# Mutating a minibinder against an Rrf2 family regulator

The target is an Rrf2 family transcriptional regulator from Acetobacteraceae.

Target sequence: MRLLASTDFALRILLKLGEDPARQLSTEELSAGIGVPRNHVQKIVQYLATAGLVRTQRGARGGVTLARPASEIRIGAVVRRLEAGQALVECFRADGGACCFSPTCRLAGTLGDAREAFMAVLDRTSLAACLTPLQHFVDDGPL

Starting binder: SSEAAFRSAFRAAYRAVRARYPDDERNAAFNAFMDLFRRRLPGADGDDIYFRALNLFYEEWDQ

Predicted starting complex, target first:
Amino acid sequence: MRLLASTDFALRILLKLGEDPARQLSTEELSAGIGVPRNHVQKIVQYLATAGLVRTQRGARGGVTLARPASEIRIGAVVRRLEAGQALVECFRADGGACCFSPTCRLAGTLGDAREAFMAVLDRTSLAACLTPLQHFVDDGPL
Amino acid sequence: SSEAAFRSAFRAAYRAVRARYPDDERNAAFNAFMDLFRRRLPGADGDDIYFRALNLFYEEWDQ
Repeated sequence: MRLLASTDFALRILLKLGEDPARQLSTEELSAGIGVPRNHVQKIVQYLATAGLVRTQRGARGGVTLARPASEIRIGAVVRRLEAGQALVECFRADGGACCFSPTCRLAGTLGDAREAFMAVLDRTSLAACLTPLQHFVDDGPL
Repeated sequence: SSEAAFRSAFRAAYRAVRARYPDDERNAAFNAFMDLFRRRLPGADGDDIYFRALNLFYEEWDQ
């Protein structure tokens, strides 16, 4: 199973914003930080803003921030939204694909269950759980 | 159909930039691709069409 490039880039943007949630980042700063062209970042940020995951502000002091705490953002919710319309196998396609076993295929049922098991792990995972913990100041006691 | 229009526009734009850009200039190649693609497919700035073209471009380029 492979994620779309847009999903990968969206997750990178969210991780970058989560590193310092109080800091607004421009699309240029995000582009440089994740190695993705600014035009892609702009479109993905617009999509994430529509999804309520980021907030954008215009002007010289503007930028992009998370719209919700990183602990409230589920990785699975992000992936489900960006991967909408992608089929694991041909028979999951909206048009049913070309699979001659589609209506009675037990393999399709098993693959659907496997996909949902994969997504269930992501659904339980918050963006905060994927960030570097803020325990450096505690762990930096006497060397 | 709209599907045939998408595939035709994609193939033409992709072929043009693949001939002009080296493998390590992917970002510049995509910017040029998207410019050509939009000229061949009016309305290509819609989110579904944009992300589909983006994802297919990166898939093709990295192969």

All structures and binding effects described here are computed predictions, not measurements.

## F30Y/F51Y

Problem: Is F30Y/F51Y a predicted upgrade on the starting binder, the initial running best?

Solution: No, a predicted downgrade. Each mutation adds a hydroxyl to an aromatic ring, at binder position 30 in helix 2 and position 51 in helix 3. Neither the starting binder nor the variant has a reliable placement on the target, so contacts cannot explain the loss.

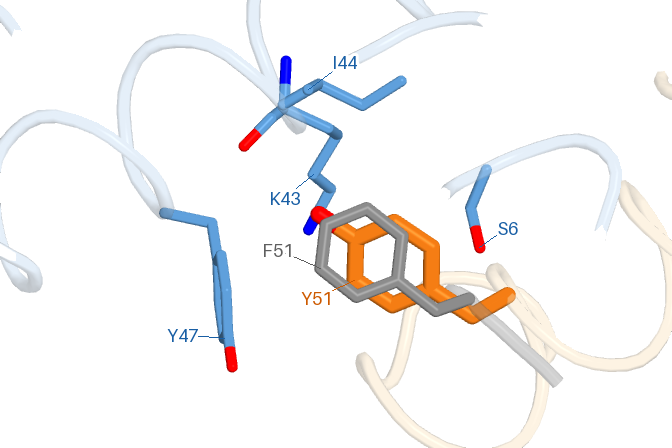
F51Y near target S6, K43, I44 and Y47, with the old side chain gray, the new one orange and target residues blue. Each close-up shows one of several predicted models, with close polar atoms joined by dashes; the discussion ignores those that don't recur across predictions.

## Y50L/L54K

Problem: True or false: compared with the running best, Y50L/L54K changes predicted binding very little.

Solution: False; predicted binding deteriorates. Helix 3 of the binder gives up an aromatic ring at 50 and trades a hydrophobic side chain for a positive charge at 54. Its placement remains uncertain, leaving the cause unclear.

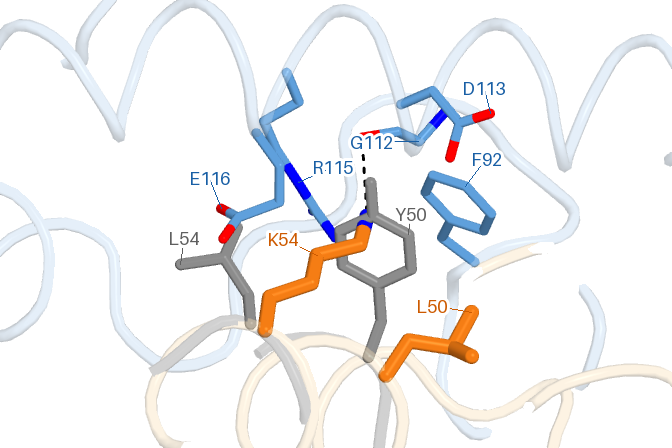
L54K and Y50L near target F92, D113, R115 and E116, with the old binder laid onto the new pose.

## N31Q/N55S

Problem: Could you tell me whether the N31Q/N55S variant loses or gains predicted affinity relative to the running best?

Solution: It loses predicted affinity. The binder's amide at 31, in helix 2, grows longer, while the one at 55, in helix 3, gives way to a small hydroxyl. With no dependable binding mode before or after, the loss cannot be traced to a contact.

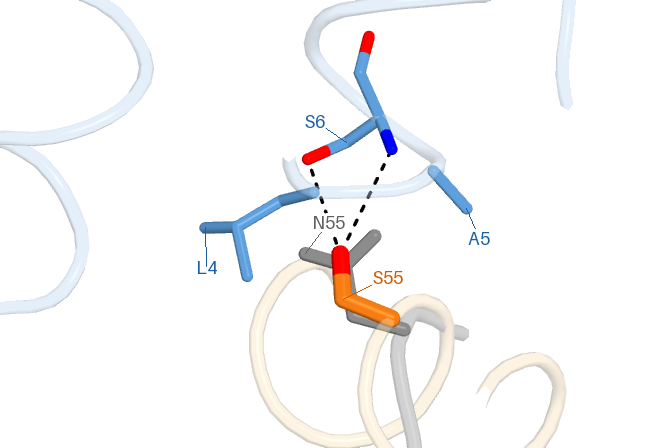
N55S beside target L4, A5 and S6.

## N55S

Problem: Say we engineer only N55S into the binder. Gain, loss, or no real change in predicted binding?

Solution: A predicted loss, so serine is unfavorable here even without N31Q. It has less reach than asparagine and fewer ways to hydrogen-bond. That may matter, but the complex is still too uncertain to show it.

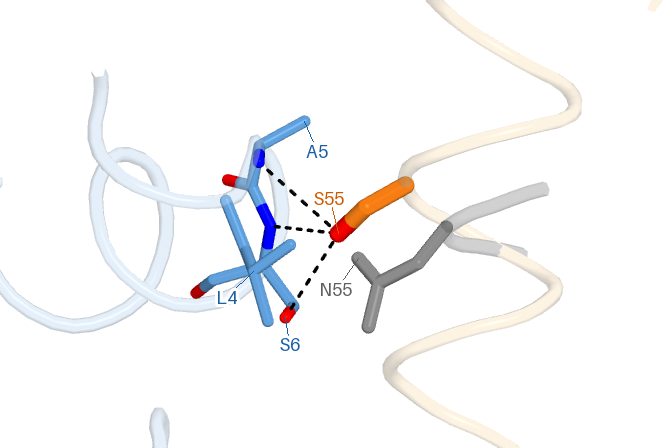
The lone N55S mutation with target L4, A5 and S6.

## N55H/Y58Q

Problem: Is N55H/Y58Q an upgrade in the predictions?

Solution: No, a predicted downgrade. Binder helix 3 takes on a bulkier polar ring at 55 and loses its aromatic ring at 58. Again no trustworthy interface emerges to explain the result, and the starting binder remains the running best.

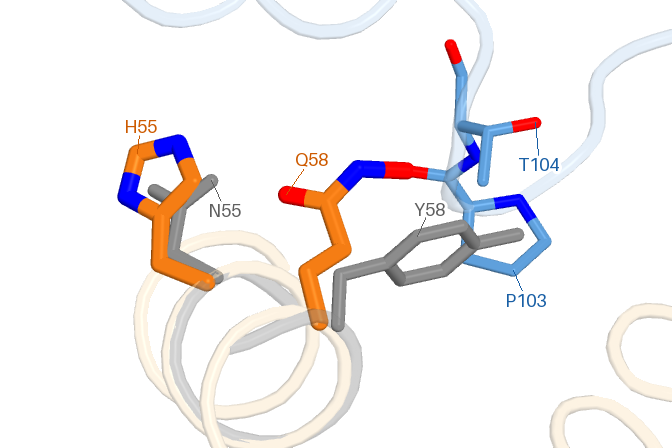
N55H and Y58Q near target P103 and T104, with the old binder laid onto the new pose.

## A28E/L54M

Problem: True or false: A28E/L54M leaves the running best's predicted binding about where it is.

Solution: False; predicted binding improves, and the binder now settles into a defined position. Its M54, in helix 3, nestles against target S6, F9 and H40, while E28, in helix 2, makes no consistent contact with the target.

Methionine is hydrophobic like leucine but longer, unbranched and more flexible, so it may fit this patch better. That makes L54M the likelier contributor, although neither mutation is tested alone. Both are carried forward in the new running best.

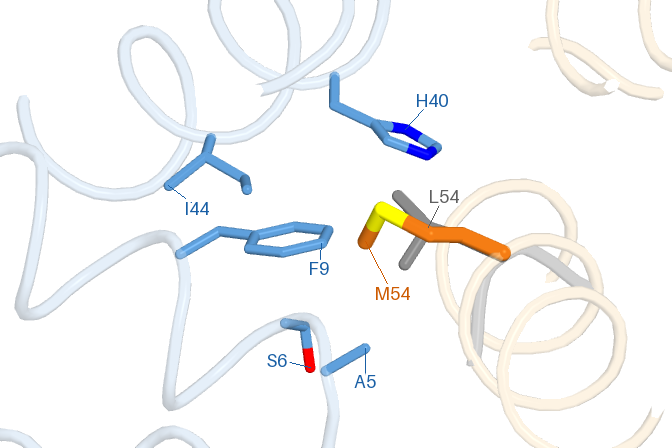
L54M among target A5, S6, F9, H40 and I44.

## M54K

Problem: Does the M54K variant lose or gain predicted affinity relative to the running best?

Solution: It loses predicted affinity. Binder M54 rests against target S6, F9 and H40, but with lysine there the binder no longer docks convincingly. Lysine is also long and flexible, so the likely trouble is its charged tip, which is costly to bury beside the ring of F9. M54 stays.

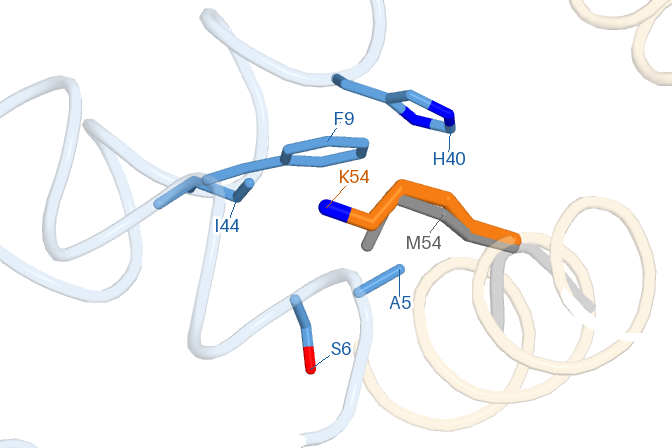
M54K laid onto the earlier design's pose, with target A5, S6, F9, H40 and I44.

## F30T/N55K

Problem: Say we build F30T/N55K into the binder. Gain, loss, or no real change in computed binding?

Solution: A large computed loss. In the running best, binder F30 leans on target H40. Binder N55 lies against target L4 and hydrogen-bonds to the backbone of A5 and S6, as well as to the S6 side chain.

The variant has no credible placement. Threonine offers H40 much less surface, and lysine is probably too long to reproduce the compact bonding of asparagine. Either change could be responsible.

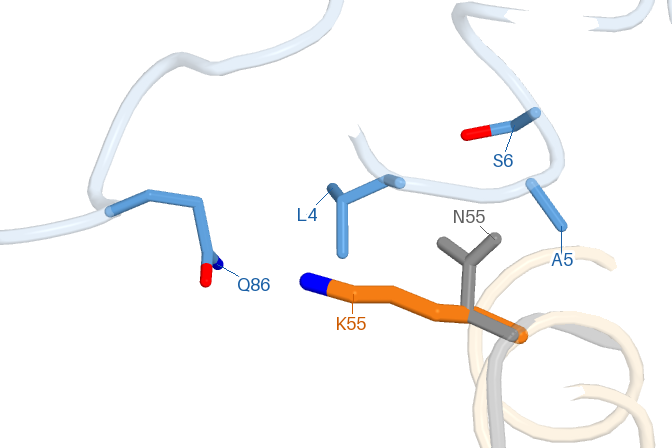
N55K laid onto the earlier design's pose, with target L4, A5, S6 and Q86.

## F30V/Y58W

Problem: Is F30V/Y58W a predicted upgrade?

Solution: No, more of a sidegrade in the predictions. Binder V30 still touches target H40, as F30 does. Binder W58 keeps the contacts that Y58 makes with target A5 and F9 but loses the one with H40. Elsewhere, binder N31 meets target P37 and binder F51 meets target S6, while M54 slips away from target F9.

These gains and losses may cancel. In this pairing, at least, a smaller hydrophobic residue at 30 and a larger aromatic one at 58 are tolerated. Neither is carried forward.

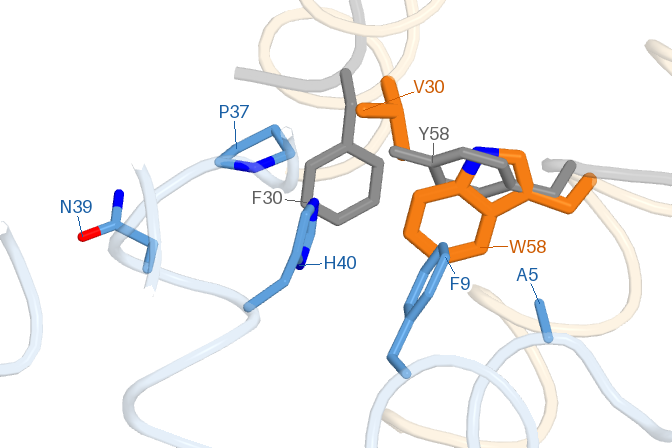
Y58W and F30V with target A5, F9, P37, N39 and H40.

## R26V/M34Y

Problem: True or false: compared with the running best, R26V/M34Y has little effect on modelled binding.

Solution: False; modelled binding improves. Both positions are in binder helix 2. R26 puts a positive charge near target R12, whereas V26 is neutral and has no lasting target contact. Position 34 has none either, as methionine or as tyrosine. Elsewhere, binder D62 gains a salt bridge with target R2.

Relief of charge repulsion and the new salt bridge are plausible reasons, but neither mutation can be credited separately. Both join the running best.

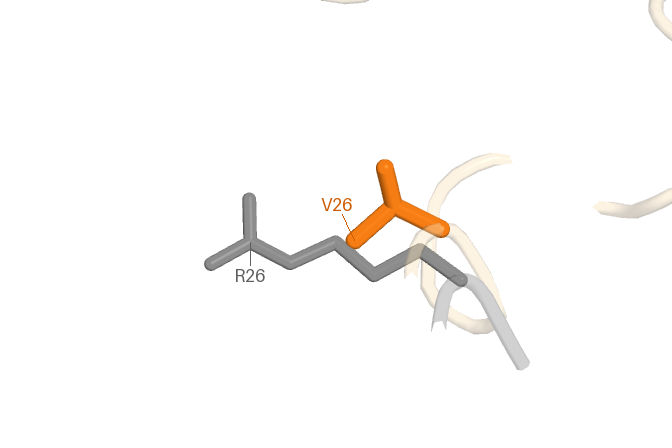
R26V, with no target residue close enough to be drawn.

## N27F/N55D

Problem: I'd be grateful to know whether the N27F/N55D variant loses or gains predicted affinity against the running best.

Solution: It loses a great deal of predicted affinity, and the binder shifts on the target. Binder N27, in helix 2, hydrogen-bonds to the backbone of target G35 and touches P37. Phenylalanine keeps only the P37 contact. Binder D55 retains the contact with target L4 and the bonds to S6, but loses the bond to the A5 backbone.

Both mutations remove an amide. Phenylalanine has no polar group to replace it, and aspartate brings a charge and normally cannot donate a hydrogen bond. The lost backbone bonds probably matter, though their shares are unknown.

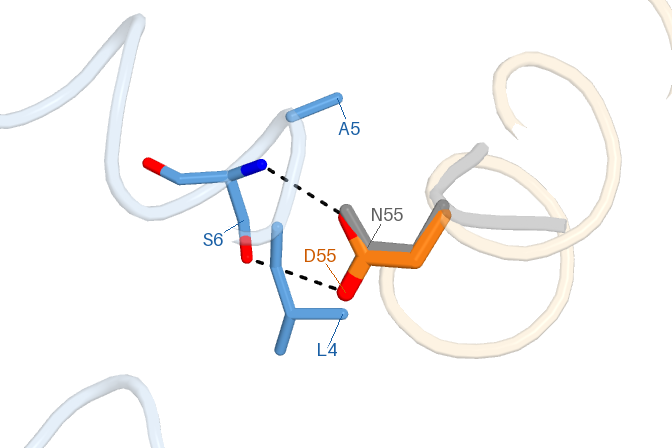
N55D next to target L4, A5 and S6.

## Y50R/M54E

Problem: Suppose we introduce Y50R/M54E. Gain, loss, or no real change in predicted binding?

Solution: A large predicted loss. Binder Y50 lies along target N39, H40 and K43, hydrogen-bonding to both the backbone and the side chain of H40. Binder M54 covers target S6, F9 and H40.

With both replaced by charged residues, no dependable complex remains. Arginine may be repelled by target K43, and glutamate would put a charge against F9, but this variant cannot separate the two effects.

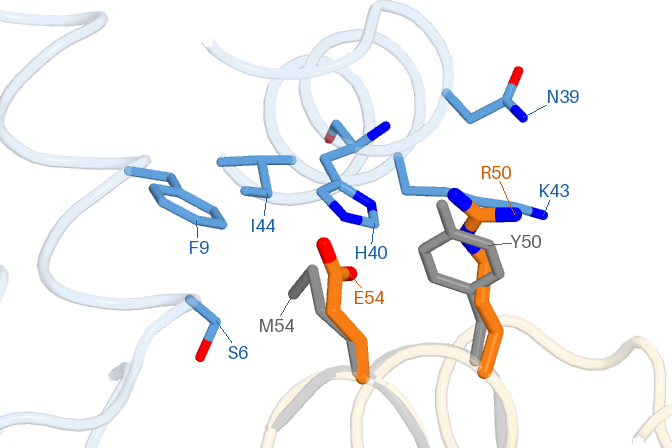
Y50R and M54E laid onto the earlier design's pose, with target S6, F9, N39, H40, K43 and I44.

## M54E

Problem: Is M54E on its own a predicted upgrade?

Solution: No, a steep predicted downgrade. Even with binder Y50 intact, replacing the methionine that meets target S6, F9 and H40 leaves the binding mode unresolved. Since lysine also does poorly here, the patch appears to disfavor a charge of either sign. M54E alone is enough for a large loss, so the previous variant says little about Y50R.

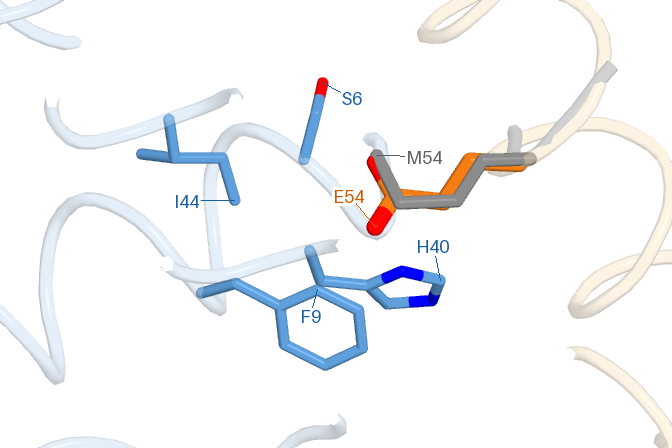
M54E facing target S6, F9, H40 and I44.

## Y58R

Problem: True or false: compared with the running best, Y58R hardly changes predicted binding.

Solution: False; predicted binding deteriorates sharply. Binder Y58 sets its ring against target A5, F9 and H40, and in the current running best it also hydrogen-bonds to H40. With arginine, the binder's position becomes uncertain.

Tryptophan is tolerated here alongside F30V, even without touching H40. This suggests that the site chiefly needs a broad, uncharged ring over A5 and F9.

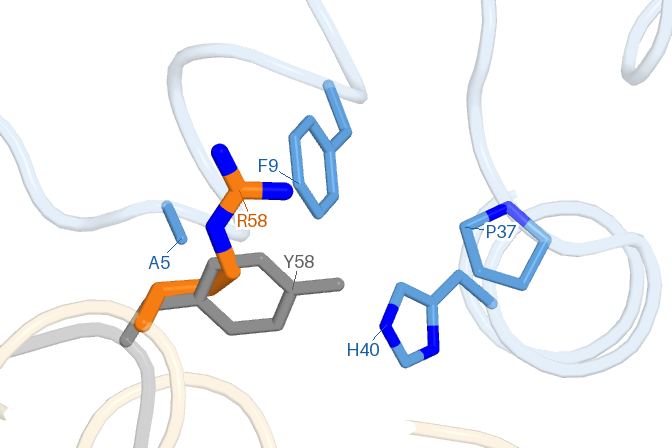
Y58R with target A5, F9, P37 and H40.

## V26R/R39E

Problem: Can you tell me whether the V26R/R39E variant loses or gains predicted affinity relative to the running best?

Solution: Neither gain nor loss is predicted. Restoring binder R26 returns a positive charge to the neighborhood of target R12. Binder position 39, also in helix 2, makes no persistent target contact with either charge.

The repulsion may be mild, or R39E may offset it by making the binder more negative. This is a reason for caution in crediting the earlier gain to R26V alone. The running best keeps V26 and R39.

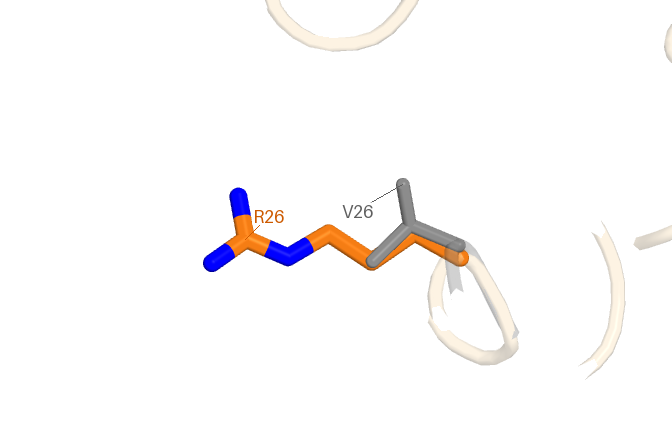
V26R, with no target residue near enough to appear.

## D45S/M54Q

Problem: Say we put D45S/M54Q into the binder. Gain, loss, or no real change in expected binding?

Solution: A large loss is expected, and the variant finds no clear seat on the target. Binder D45, in a loop, only grazes target K43, whereas M54 sits against target S6, F9 and H40.

Glutamine is neutral and close to methionine in size, so the result hints that polarity itself is unwelcome at 54. Removing a negative charge near K43 could also contribute.

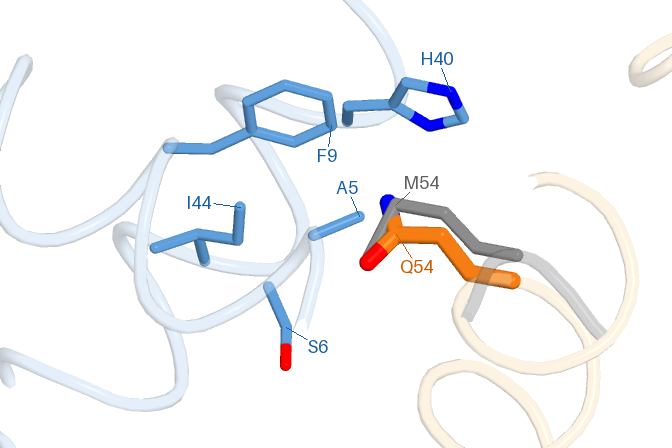
M54Q surrounded by target A5, S6, F9, H40 and I44.

## F51D/E59Q

Problem: Does F51D/E59Q count as a predicted upgrade?

Solution: No, a severe predicted downgrade, with no reliable docking. Binder F51 lies against target K43, I44 and Y47, while E59, further along helix 3, has no regular partner on the target.

F51D is therefore the likelier cause, though it is not isolated. A short, charged aspartate cannot cover I44 and Y47 as a phenyl ring does, and the nearby positive charge of K43 apparently fails to compensate.

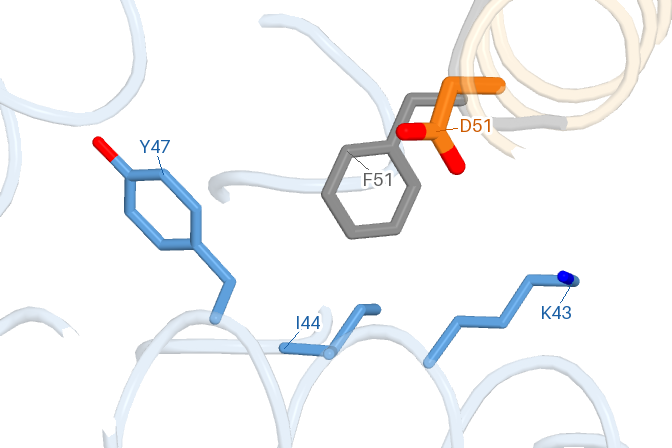
F51D opposite target K43, I44 and Y47.

## N31Y/N55G

Problem: True or false: N31Y/N55G makes little difference to the running best's computed binding.

Solution: False; computed binding deteriorates greatly, and the binder's placement is no longer clear. Binder N31 only brushes target N39, but N55 touches target L4 and hydrogen-bonds to A5 and S6.

Glycine removes that side chain altogether and tends to destabilize helices, while tyrosine at 31 might crowd the interface. The effects cannot be separated, but every variant that replaces N55 does worse in the predictions.

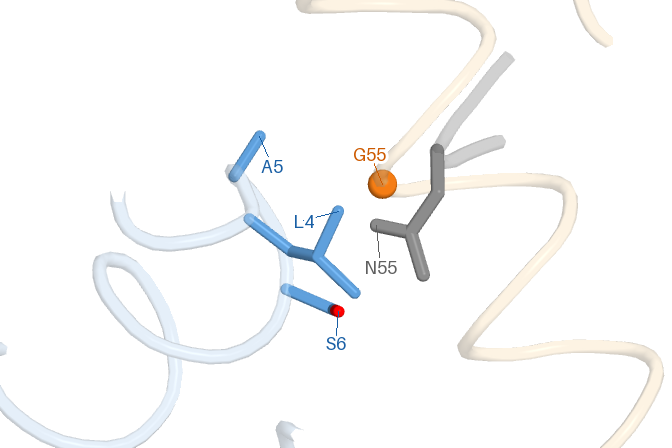
N55G alongside target L4, A5 and S6.

## F30W

Problem: Would you tell me whether the F30W variant loses or gains predicted affinity relative to the running best?

Solution: It gains a great deal of predicted affinity. Binder F30 touches only target H40. Tryptophan keeps that contact, extends to target P37 and hydrogen-bonds to target N39. In helix 3, binder F51 now also reaches target S6, and M54 reaches target I44.

As the only mutation, F30W earns the credit. Its larger ring system carries an NH donor, which probably lets it combine broad packing with a polar bond, something phenylalanine, valine and threonine are too small or too nonpolar to do. W30 is carried forward.

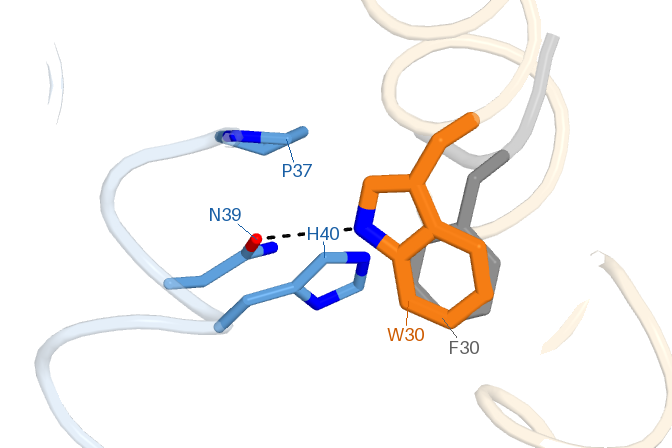
F30W with target P37, N39 and H40.

## The resulting design

The overall best is the starting binder with R26V/A28E/F30W/M34Y/L54M. It is predicted to bind far better than the start, and its modelled interface is well defined.

Final binder: SSEAAFRSAFRAAYRAVRARYPDDEVNEAWNAFYDLFRRRLPGADGDDIYFRAMNLFYEEWDQ

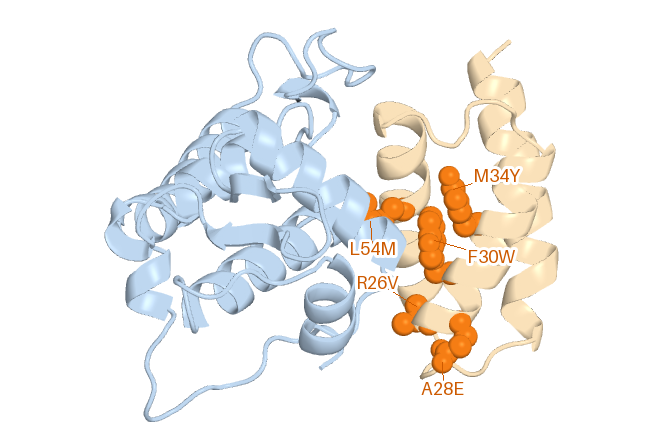
The whole final complex, with the target pale blue, the binder pale orange and the side chains that differ from the start as orange spheres.

## What this target wants from a binder

The predictions favor a hydrophobic and aromatic face on binder helix 3. Methionine at 54 fits among target S6, F9, H40 and I44, and phenylalanine at 51 covers S6, K43, I44 and Y47. Tyrosines at 50 and 58 both hydrogen-bond to target H40, with Y50 also bonding to N39 and lying along K43, and Y58 covering A5 and F9. From helix 2, tryptophan is the favored residue at 30, where it spans target P37 and H40 and bonds to N39.

Around this core, the predictions favor compact, neutral amides that can bond to the target's backbone: binder N55 at A5 and S6 and, on thinner evidence, binder N27 at G35. At the edges of the modelled interface, binder D47 and D62 form salt bridges with target K43 and R2, respectively, and the backbone of binder D45 bonds to K43. None of these acidic residues is tested alone.

The clearest things to avoid, according to the predictions, are a charge at binder position 54 and arginine at 58. Replacing N55, putting a polar residue at 54 or an acid at 51 also looks unfavorable, although that evidence comes mostly from paired mutations.